The target is a GNAT-family acetyltransferase from Bacillales, or possibly one domain of it.

Target sequence: MVSRGHVYRLVDLASLIVKVRGEPVGAATYRFDDNGGCELMSLNTTKPGVGVGTRLLMAVEDEARAAGCQSVWLITSNDNVEALRFYQRRGYRIKAVYPGAIDEARKIKPAIPVIGNHGIEIHDEIELAKEVGVR

The site centres on an exposed strand edge around target S15 to K19, with a helix carrying R55 and E63 on one side and a loop running through Y8 and L10 nearby. The 66-residue minibinder pairs its second strand with that edge, rests its first helix beside it and lays its tail along the loop.

Starting binder: SSEKDLRQILKAILKSLGVEVSEEEFENILEKLKGSKVEVVYKDGDVEILKLKPENVDMEIIPRPV

This is the structural model for those sequences.
């Protein structure tokens, strides 16, 4: 997950850690933006196929709802087809595509990889969002 | 929570963010996390989710590239 090159302070983030039988197997980090949204900054799990990622995502959504947010949103890269599948199956929709945003970021941060998942060139940012607020 | 538990939590957080820190930086963050509020926000059977806000850690991070 790419967070558009911003510098963040740990004190401004909140984290959820999932444990299974006492063992940490995943974490998510998020922040509340200035527009009533909750940005999911990261989501990672070491236990594929057992629903841990889904449980973490639902917990972030619950935290956002409790805080009065209207939406949960995230940025992923064009090569990350697993993320696109995962979030869309869980009610997230593409809100925007920023073609070439990673190409521009790479000019400032040359270490950003050119090739990503599945041998796909990394160029674009994709914004996904899900409404969690009451309308 | 115990120091062992907090150390595992910090490792999980940094891994999810894709952030690498030196051993010295890790221990400094860990020390500042002592006294932070850890809440259980979900528990069902073997699955438990904890919430941590690192209120005492004013450390800058930059998400790693994809």
């Amino acid at each position: 997950m790419v967070s558009r090159g911003h510098v963040y302070r740990l004190v401004d983030l909140a984290s959820l850690i999932v444990k299974v039988r006492g063992e940490p197997v995943g974490a998510a980090t998020y922040r509340f933006d200035d527009n009533g949204g909750c940005e999911l900054m990261s989501l990672n799990t070491t236990k594929p196929g057992v629903g841990v990622g889904t449980r973490l995502l639902m917990a972030v959504e619950d935290e956002a709802r409790a805080a009065g947010c209207q939406s949960v949103w995230l940025i992923t890269s064009n090569d990350n087809v697993e993320a696109l599948r995962f979030y869309q199956r869980r009610g997230y929709r593409i809100k925007a595509v920023y073609p070439g945003a990673i190409d521009e970021a790479r000019k400032i941060k040359p270490a950003i990889p050119v090739i990503g998942n599945h041998g796909i060139e990394i160029h674009d940012e994709i914004e996904l969002a899900k409404e969690v607020g009451v309308r | 929570s115990s120091e062992k538990d907090l150390r595992q939590i910090l490792k999980a957080i940094l891994k999810s963010l894709g952030v690498e820190v030196s051993e010295e930086e890790f221990e400094n963050i860990l020390e500042k996390l002592k006294g932070s509020k850890v809440e259980v926000v979900y528990k069902d059977g073997d699955v438990e989710i904890l919430k941590l806000k690192p209120e005492n850690v004013d450390m800058e991070i930059i998400p790693r590239p994809v």

All structures and binding effects here are computed, not measured. Each mutant alters the working design, meaning the best binder so far.

## Mutant 1

Q: Binder I9 rests on target I17, A12 grazes I17 and A27, and tail residue P63 lies against target S3 and Y8. What would you expect I9E/A12K/P63S to do to binding, if anything?

A: Probably weaken it greatly. The binder shifts: E9 pairs with target K19 while binder D5 loses that salt bridge, K12 reaches target P24, and S63 finds no steady partner. Polar replacements may suit these nonpolar contacts poorly, though none is tested alone.

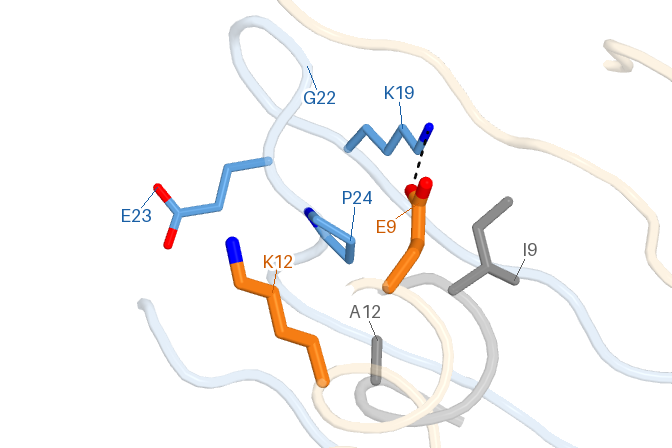
I9E and A12K are overlaid near target K19 and P24, with old side chains gray, new ones orange and target residues blue. In every panel, a dashed line is a polar contact in that particular model; the discussion ignores those that don't recur across predictions.

## Mutant 2

Q: Just past the binder's second strand, K53 touches target A14 and P54 touches L10. Would K53A/P54V hurt the binder's grip?

A: No, predicted binding holds about steady. A53 lets go of the target, while V54 keeps the L10 contact. The lysine seems dispensable, and valine apparently offers enough nonpolar surface to replace proline.

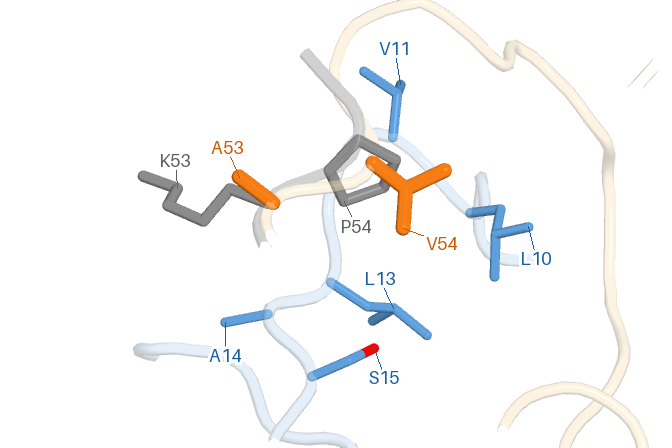
K53A and P54V are shown with target L10, L13 and A14.

## Mutant 3

Q: Binder helix residue S16 touches target A27 and hydrogen-bonds to S42, while strand residue L52 pairs its backbone with target S15. Can you say whether S16L/L52Y raises binding?

A: It doesn't; predicted binding falls sharply. L16 touches target A27, S42 and N44 but has no hydroxyl for the hydrogen bond. Y52 keeps the backbone pairing, and binder M59 leaves target L10. The lost bond or the added bulk could be responsible.

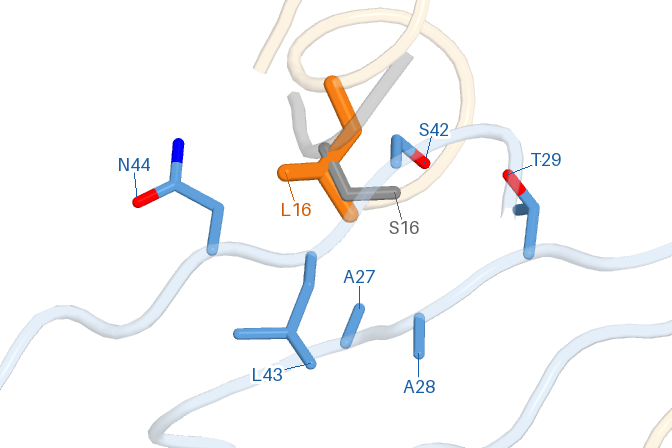
S16L is shown with target A27, S42 and N44.

## Mutant 4

Q: In the binder's helix, Q8 lies on target P24 and A12 only grazes I17 and A27. Does Q8V/A12I make it bind better?

A: No, predicted binding stays about the same. V8 still meets target P24, and I12 spreads from P24 to A27. There seems to be room for a larger nonpolar group, but the extra contact brings no net gain.

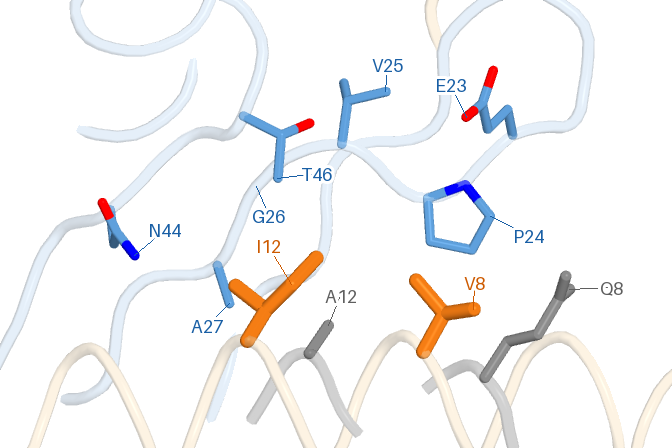
Q8V and A12I are shown with target P24, V25, G26 and A27.

## Mutant 5

Q: Binder P54 and I61 both touch target L10, and I61 also meets Y8 through side chain and backbone. Does P54G/I61A do anything to binding?

A: Yes, it is predicted to weaken it. Both small residues merely skim the target, and binder V57 and M59 lose their backbone bonds to target V11 and L10. Nonpolar side chains probably hold the tail where its backbone can pair.

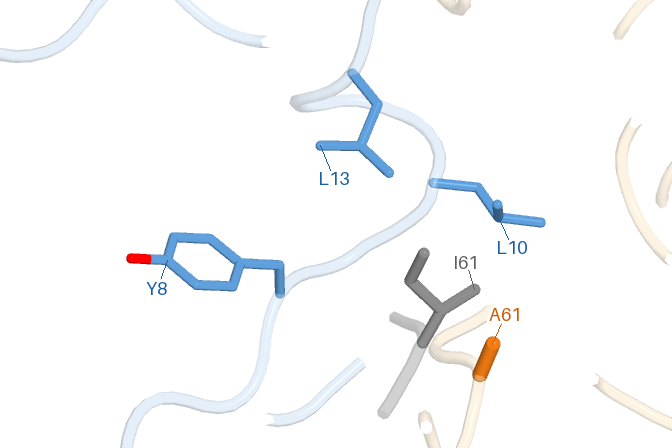
I61A is shown with target Y8, L10 and L13.

## Mutant 6

Q: Binder I9 covers target I17, and I61 covers target Y8 and L10. What effect would you expect from I9R/I61N?

A: Probably much weaker binding. The binder moves, R9 sits near the like charge of target K19, and N61 has no lasting contact. Binder L17 also leaves target L13 and T29. Charge repulsion and lost hydrophobic cover are both plausible causes.

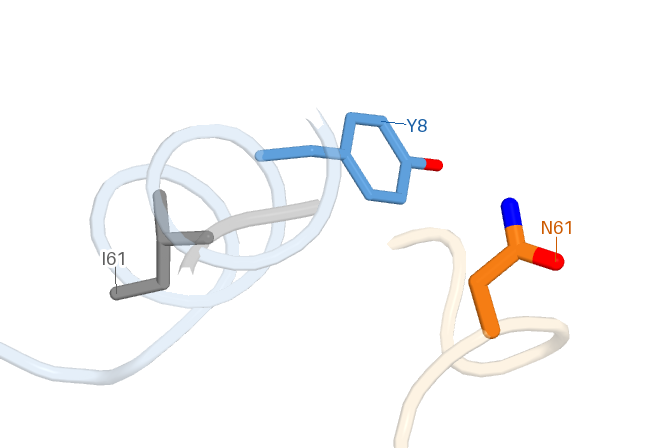
An overlay shows I61N beside target Y8.

## Mutant 7

Q: Binder S16 hydrogen-bonds to target S42, I49 nestles among target L16, V18, R55, L56 and A59, and V57 touches L10. Would S16N/I49W/V57M hurt binding?

A: Yes, the predicted loss is large. The binder has no reliable placement, so its new contacts are unknown. Tryptophan may be too large for the space between the target's strand and helix, but the other mutations could contribute.

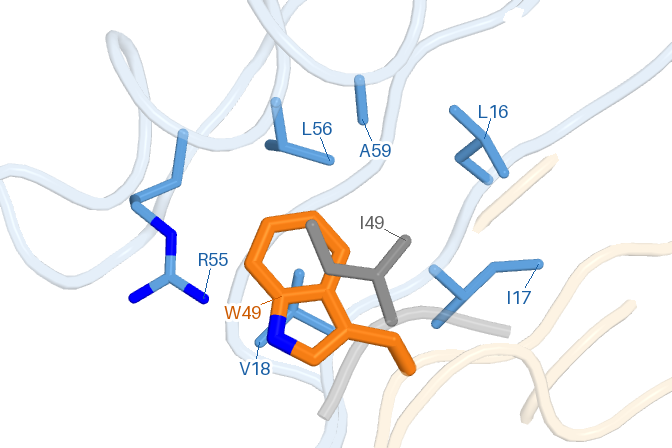
I49W is shown with target L16, V18, R55 and A59.

## Mutant 8

Q: Binder L17 touches target L13 and T29, Y42 lies against R55, and K51 touches L16 while forming a salt bridge with E63. Can you say whether L17Y/Y42H/K51P raises binding?

A: It doesn't; it lowers predicted binding greatly, and no trustworthy arrangement emerges. Proline lacks both lysine's charge and a backbone NH, so it could disrupt the pairing strand. Tyrosine might also crowd position 17.

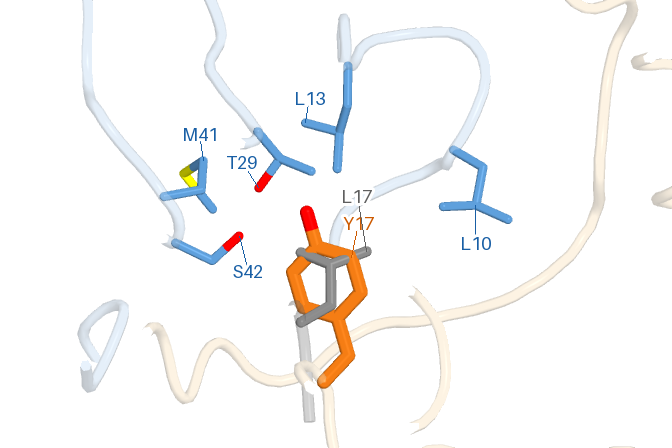
An overlay shows L17Y with target L13, T29 and M41.

## Mutant 9

Q: On the binder's second strand, V47 only brushes target V18, K19, V20 and R55, and L52 pairs its backbone with S15. Does V47Y/L52I make it bind better?

A: Yes, predicted binding goes up, and this mutant becomes the working design. Y47 settles against target V18, V20 and R55, while I52 keeps the backbone bond. The ring probably covers surface that valine could hardly reach, though isoleucine's preference for strands may also help.

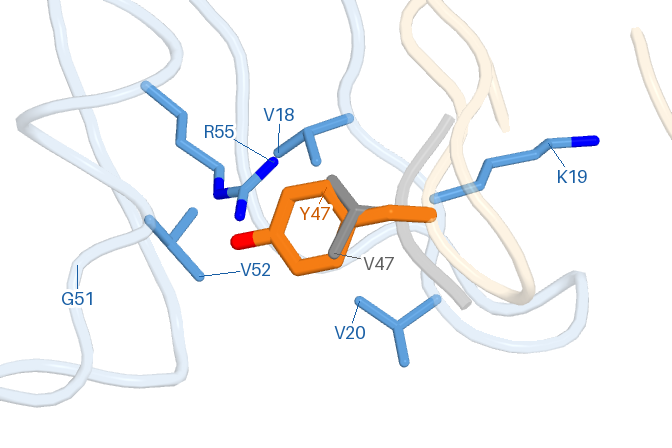
V47Y is shown with target V18, V20 and R55.

## Mutant 10

Q: Binder L17 now touches target L13, T29 and S42, and I61 lies against and hydrogen-bonds to Y8. Does L17I/I61N do anything to binding?

A: Yes, it weakens predicted binding greatly. The binder shifts, its I17 only grazes target M41, and N61 comes away. Binder I13 and S16 lose contacts too. Asparagine again seems a poor tail anchor, although the helix mutation may matter as much.

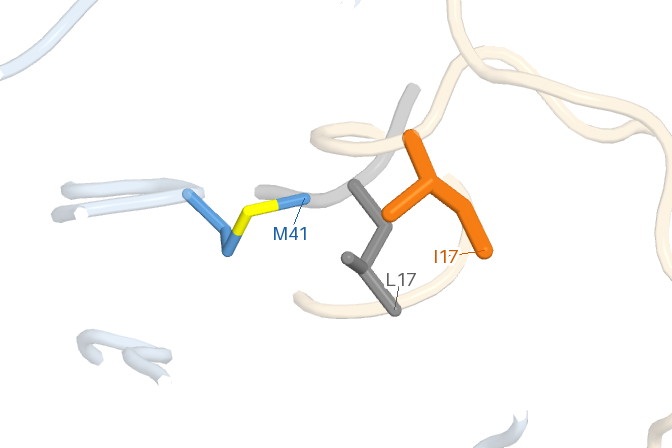
An overlay shows L17I beside target M41.

## Mutant 11

Q: Binder D5 forms a salt bridge with target K19, Y42 hydrogen-bonds to R55, and E60 touches V7. What would you expect of D5W/Y42K/E60R?

A: Probably a large drop in binding. W5 meets target P24 instead of K19, K42 loses R55, and R60 lies against V7 and R9. Binder I13 and S16 also lose contacts. Removing acids and adding bases probably clashes with this site's lysine and arginines.

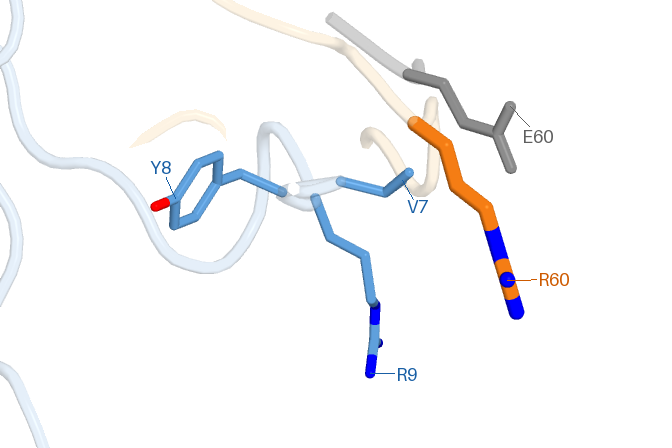
E60R is shown with target V7, Y8 and R9.

## Mutant 12

Q: Binder L17 rests on target L13, T29 and S42. Terminal V66 sits among target L40, M41, S42 and Y87, bonding through its backbone to I75. Would L17K/V66N hurt the grip?

A: Yes, predicted binding is far weaker. K17 moves to target M41, and N66 leaves its pocket to graze A111. Binder I13 and S16 lose contacts as well. Both mutated positions probably favor hydrophobic side chains.

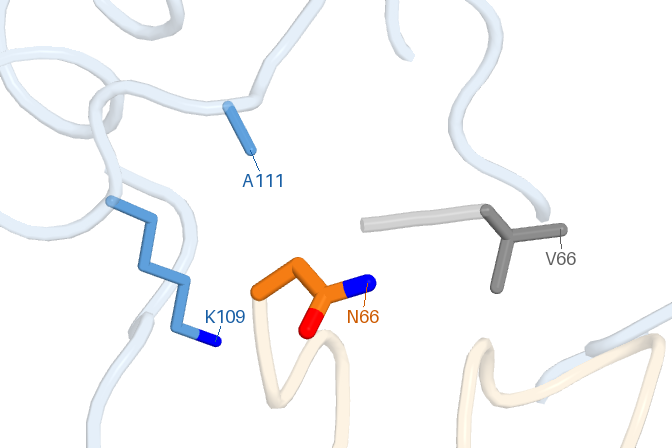
An overlay shows V66N with target K109 and A111.

## Mutant 13

Q: Binder D5 pairs with target K19, and L17 meets target L13, T29 and S42. Can you say whether D5A/L17I raises binding?

A: It doesn't; predicted binding drops steeply. The helix is displaced, with A5 on target I17 and binder I17 on target Y8. L17I has now accompanied a shift with different partners, suggesting that leucine's shape matters, since isoleucine is similarly hydrophobic. The lost salt bridge may add to the cost.

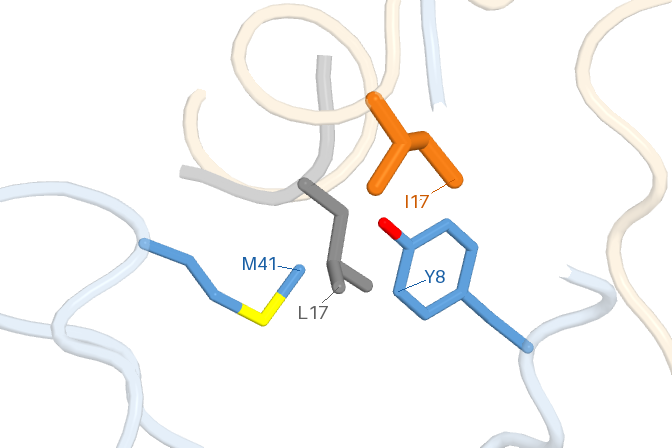
An overlay shows L17I with target Y8 and M41.

## Mutant 14

Q: Binder D5 bridges to target K19, and tail residue I62 touches target G5 and V7. Does D5Q/I62V make it bind better?

A: No, predicted binding is about level. Q5 only brushes target K19, while V62 touches M1 and V7. The salt bridge therefore looks expendable, at least in this combination.

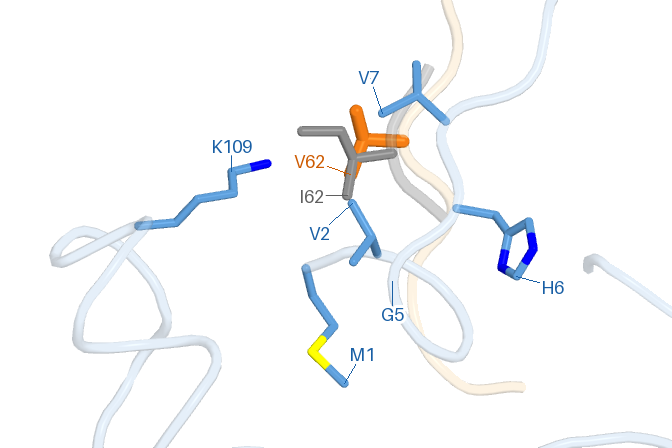
I62V is shown with target M1, G5 and V7.

## Mutant 15

Q: Binder D5 pairs with target K19, while in the tail E60 touches target V7 and R64 skims M41. Does D5E/E60P/R64K do anything to binding?

A: Yes, it is predicted to strengthen it, and these mutations join the working design. E5 keeps the salt bridge, and P60 and K64 make only glancing contact. Binder A12 and K53 now touch target I17 and A14 respectively, and V66 gains a backbone bond to target T76. Proline may stiffen the tail usefully, but the contacts single out no one mutation.

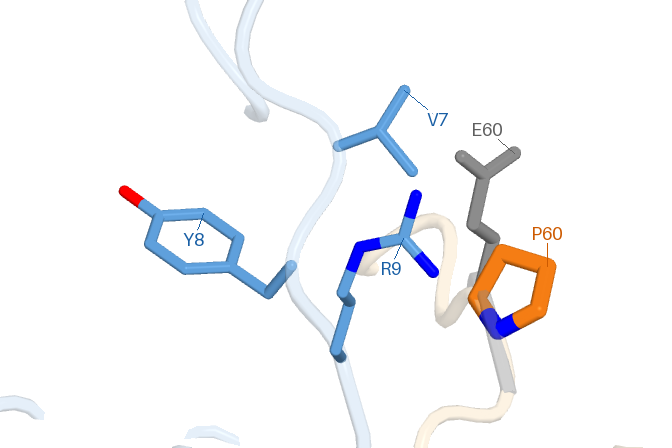
E60P is shown with target V7, Y8 and R9.

## Mutant 16

Q: Binder Y47 covers target V18, V20, V52 and R55, and L50 touches K19 while pairing its backbone with target I17. What would you expect Y47M/L50Y to do?

A: Probably weaken binding greatly. Both new residues keep the same partners, although binder P65 leaves target S77 and V66 loses its bond to T76. These contacts hardly explain so large a loss. Methionine may fit less snugly than the ring, or Y50 may crowd its neighbours.

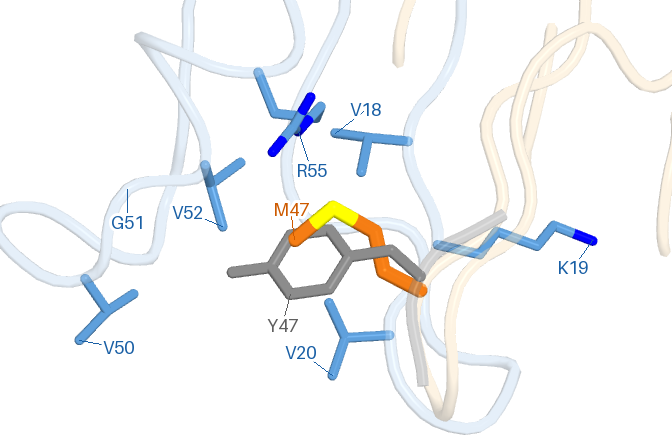
Y47M is shown with target V18, V20, V52 and R55.

## Mutant 17

Q: Binder I49 sits among target L16, V18, R55 and A59, and P54 touches L10. Would I49M/P54F hurt binding?

A: No, predicted binding is essentially unchanged, so the working design stays. M49 also reaches target L56, and F54 adds side-chain and backbone contact with L13. Meanwhile, binder A12 and I13 leave target I17, and S16 leaves A27, perhaps cancelling those gains.

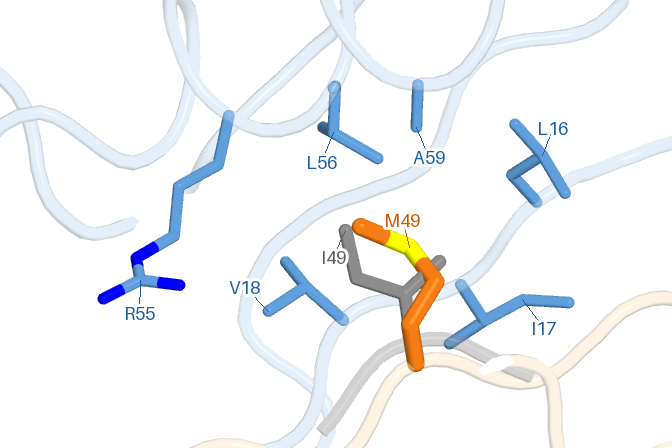
I49M is shown with target L16, V18, R55, L56 and A59.

## What the target wants

The best design is mutant 15, carrying D5E/V47Y/L52I/E60P/R64K. It is predicted to bind far better than the start, with a confidently modelled interface.

Final binder: SSEKELRQILKAILKSLGVEVSEEEFENILEKLKGSKVEVVYKDGDYEILKIKPENVDMPIIPKPV

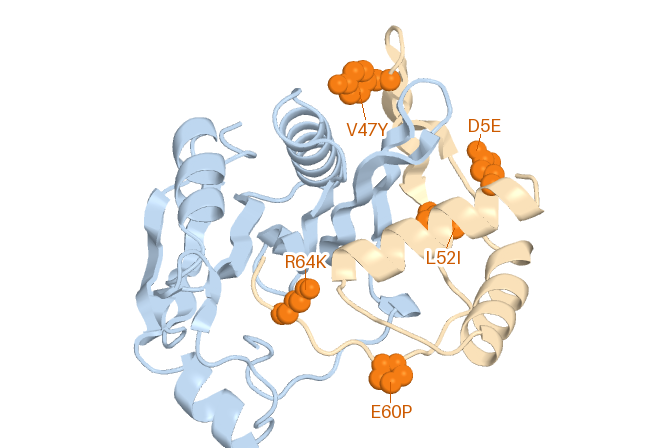
The final complex shows the target in pale blue and the binder in pale orange, with side chains that differ from the start as orange spheres.

Because mutations come in groups, preferences at single positions are inferences. The predictions favor a binder strand whose backbone pairs with target S15, I17 and K19. It carries tyrosine at 47 over target V18, V20 and R55, isoleucine or methionine at 49, leucine at 50, K51 opposite target E63, and isoleucine at 52.

In the binder's helix, they favor nonpolar I9 and I13 over target I17, a small S16 bonding to target S42, and leucine specifically at 17. An acid at 5 complements target K19, though glutamine is tolerated. Along the tail, they favor nonpolar residues at binder 54, 57, 59 and 61 around target L10, proline at 60, and V66 in the pocket by target L40 and Y87.

The changes to avoid are those seen in mutants with weaker predicted binding: charged or polar replacements for binder I9, L17, I61 or V66, shrinking the tail's anchors, new positive charge near target K19, R9 or R55, proline in the pairing strand, and bulkier residues at binder 16, 50 or 52 or tryptophan at 49.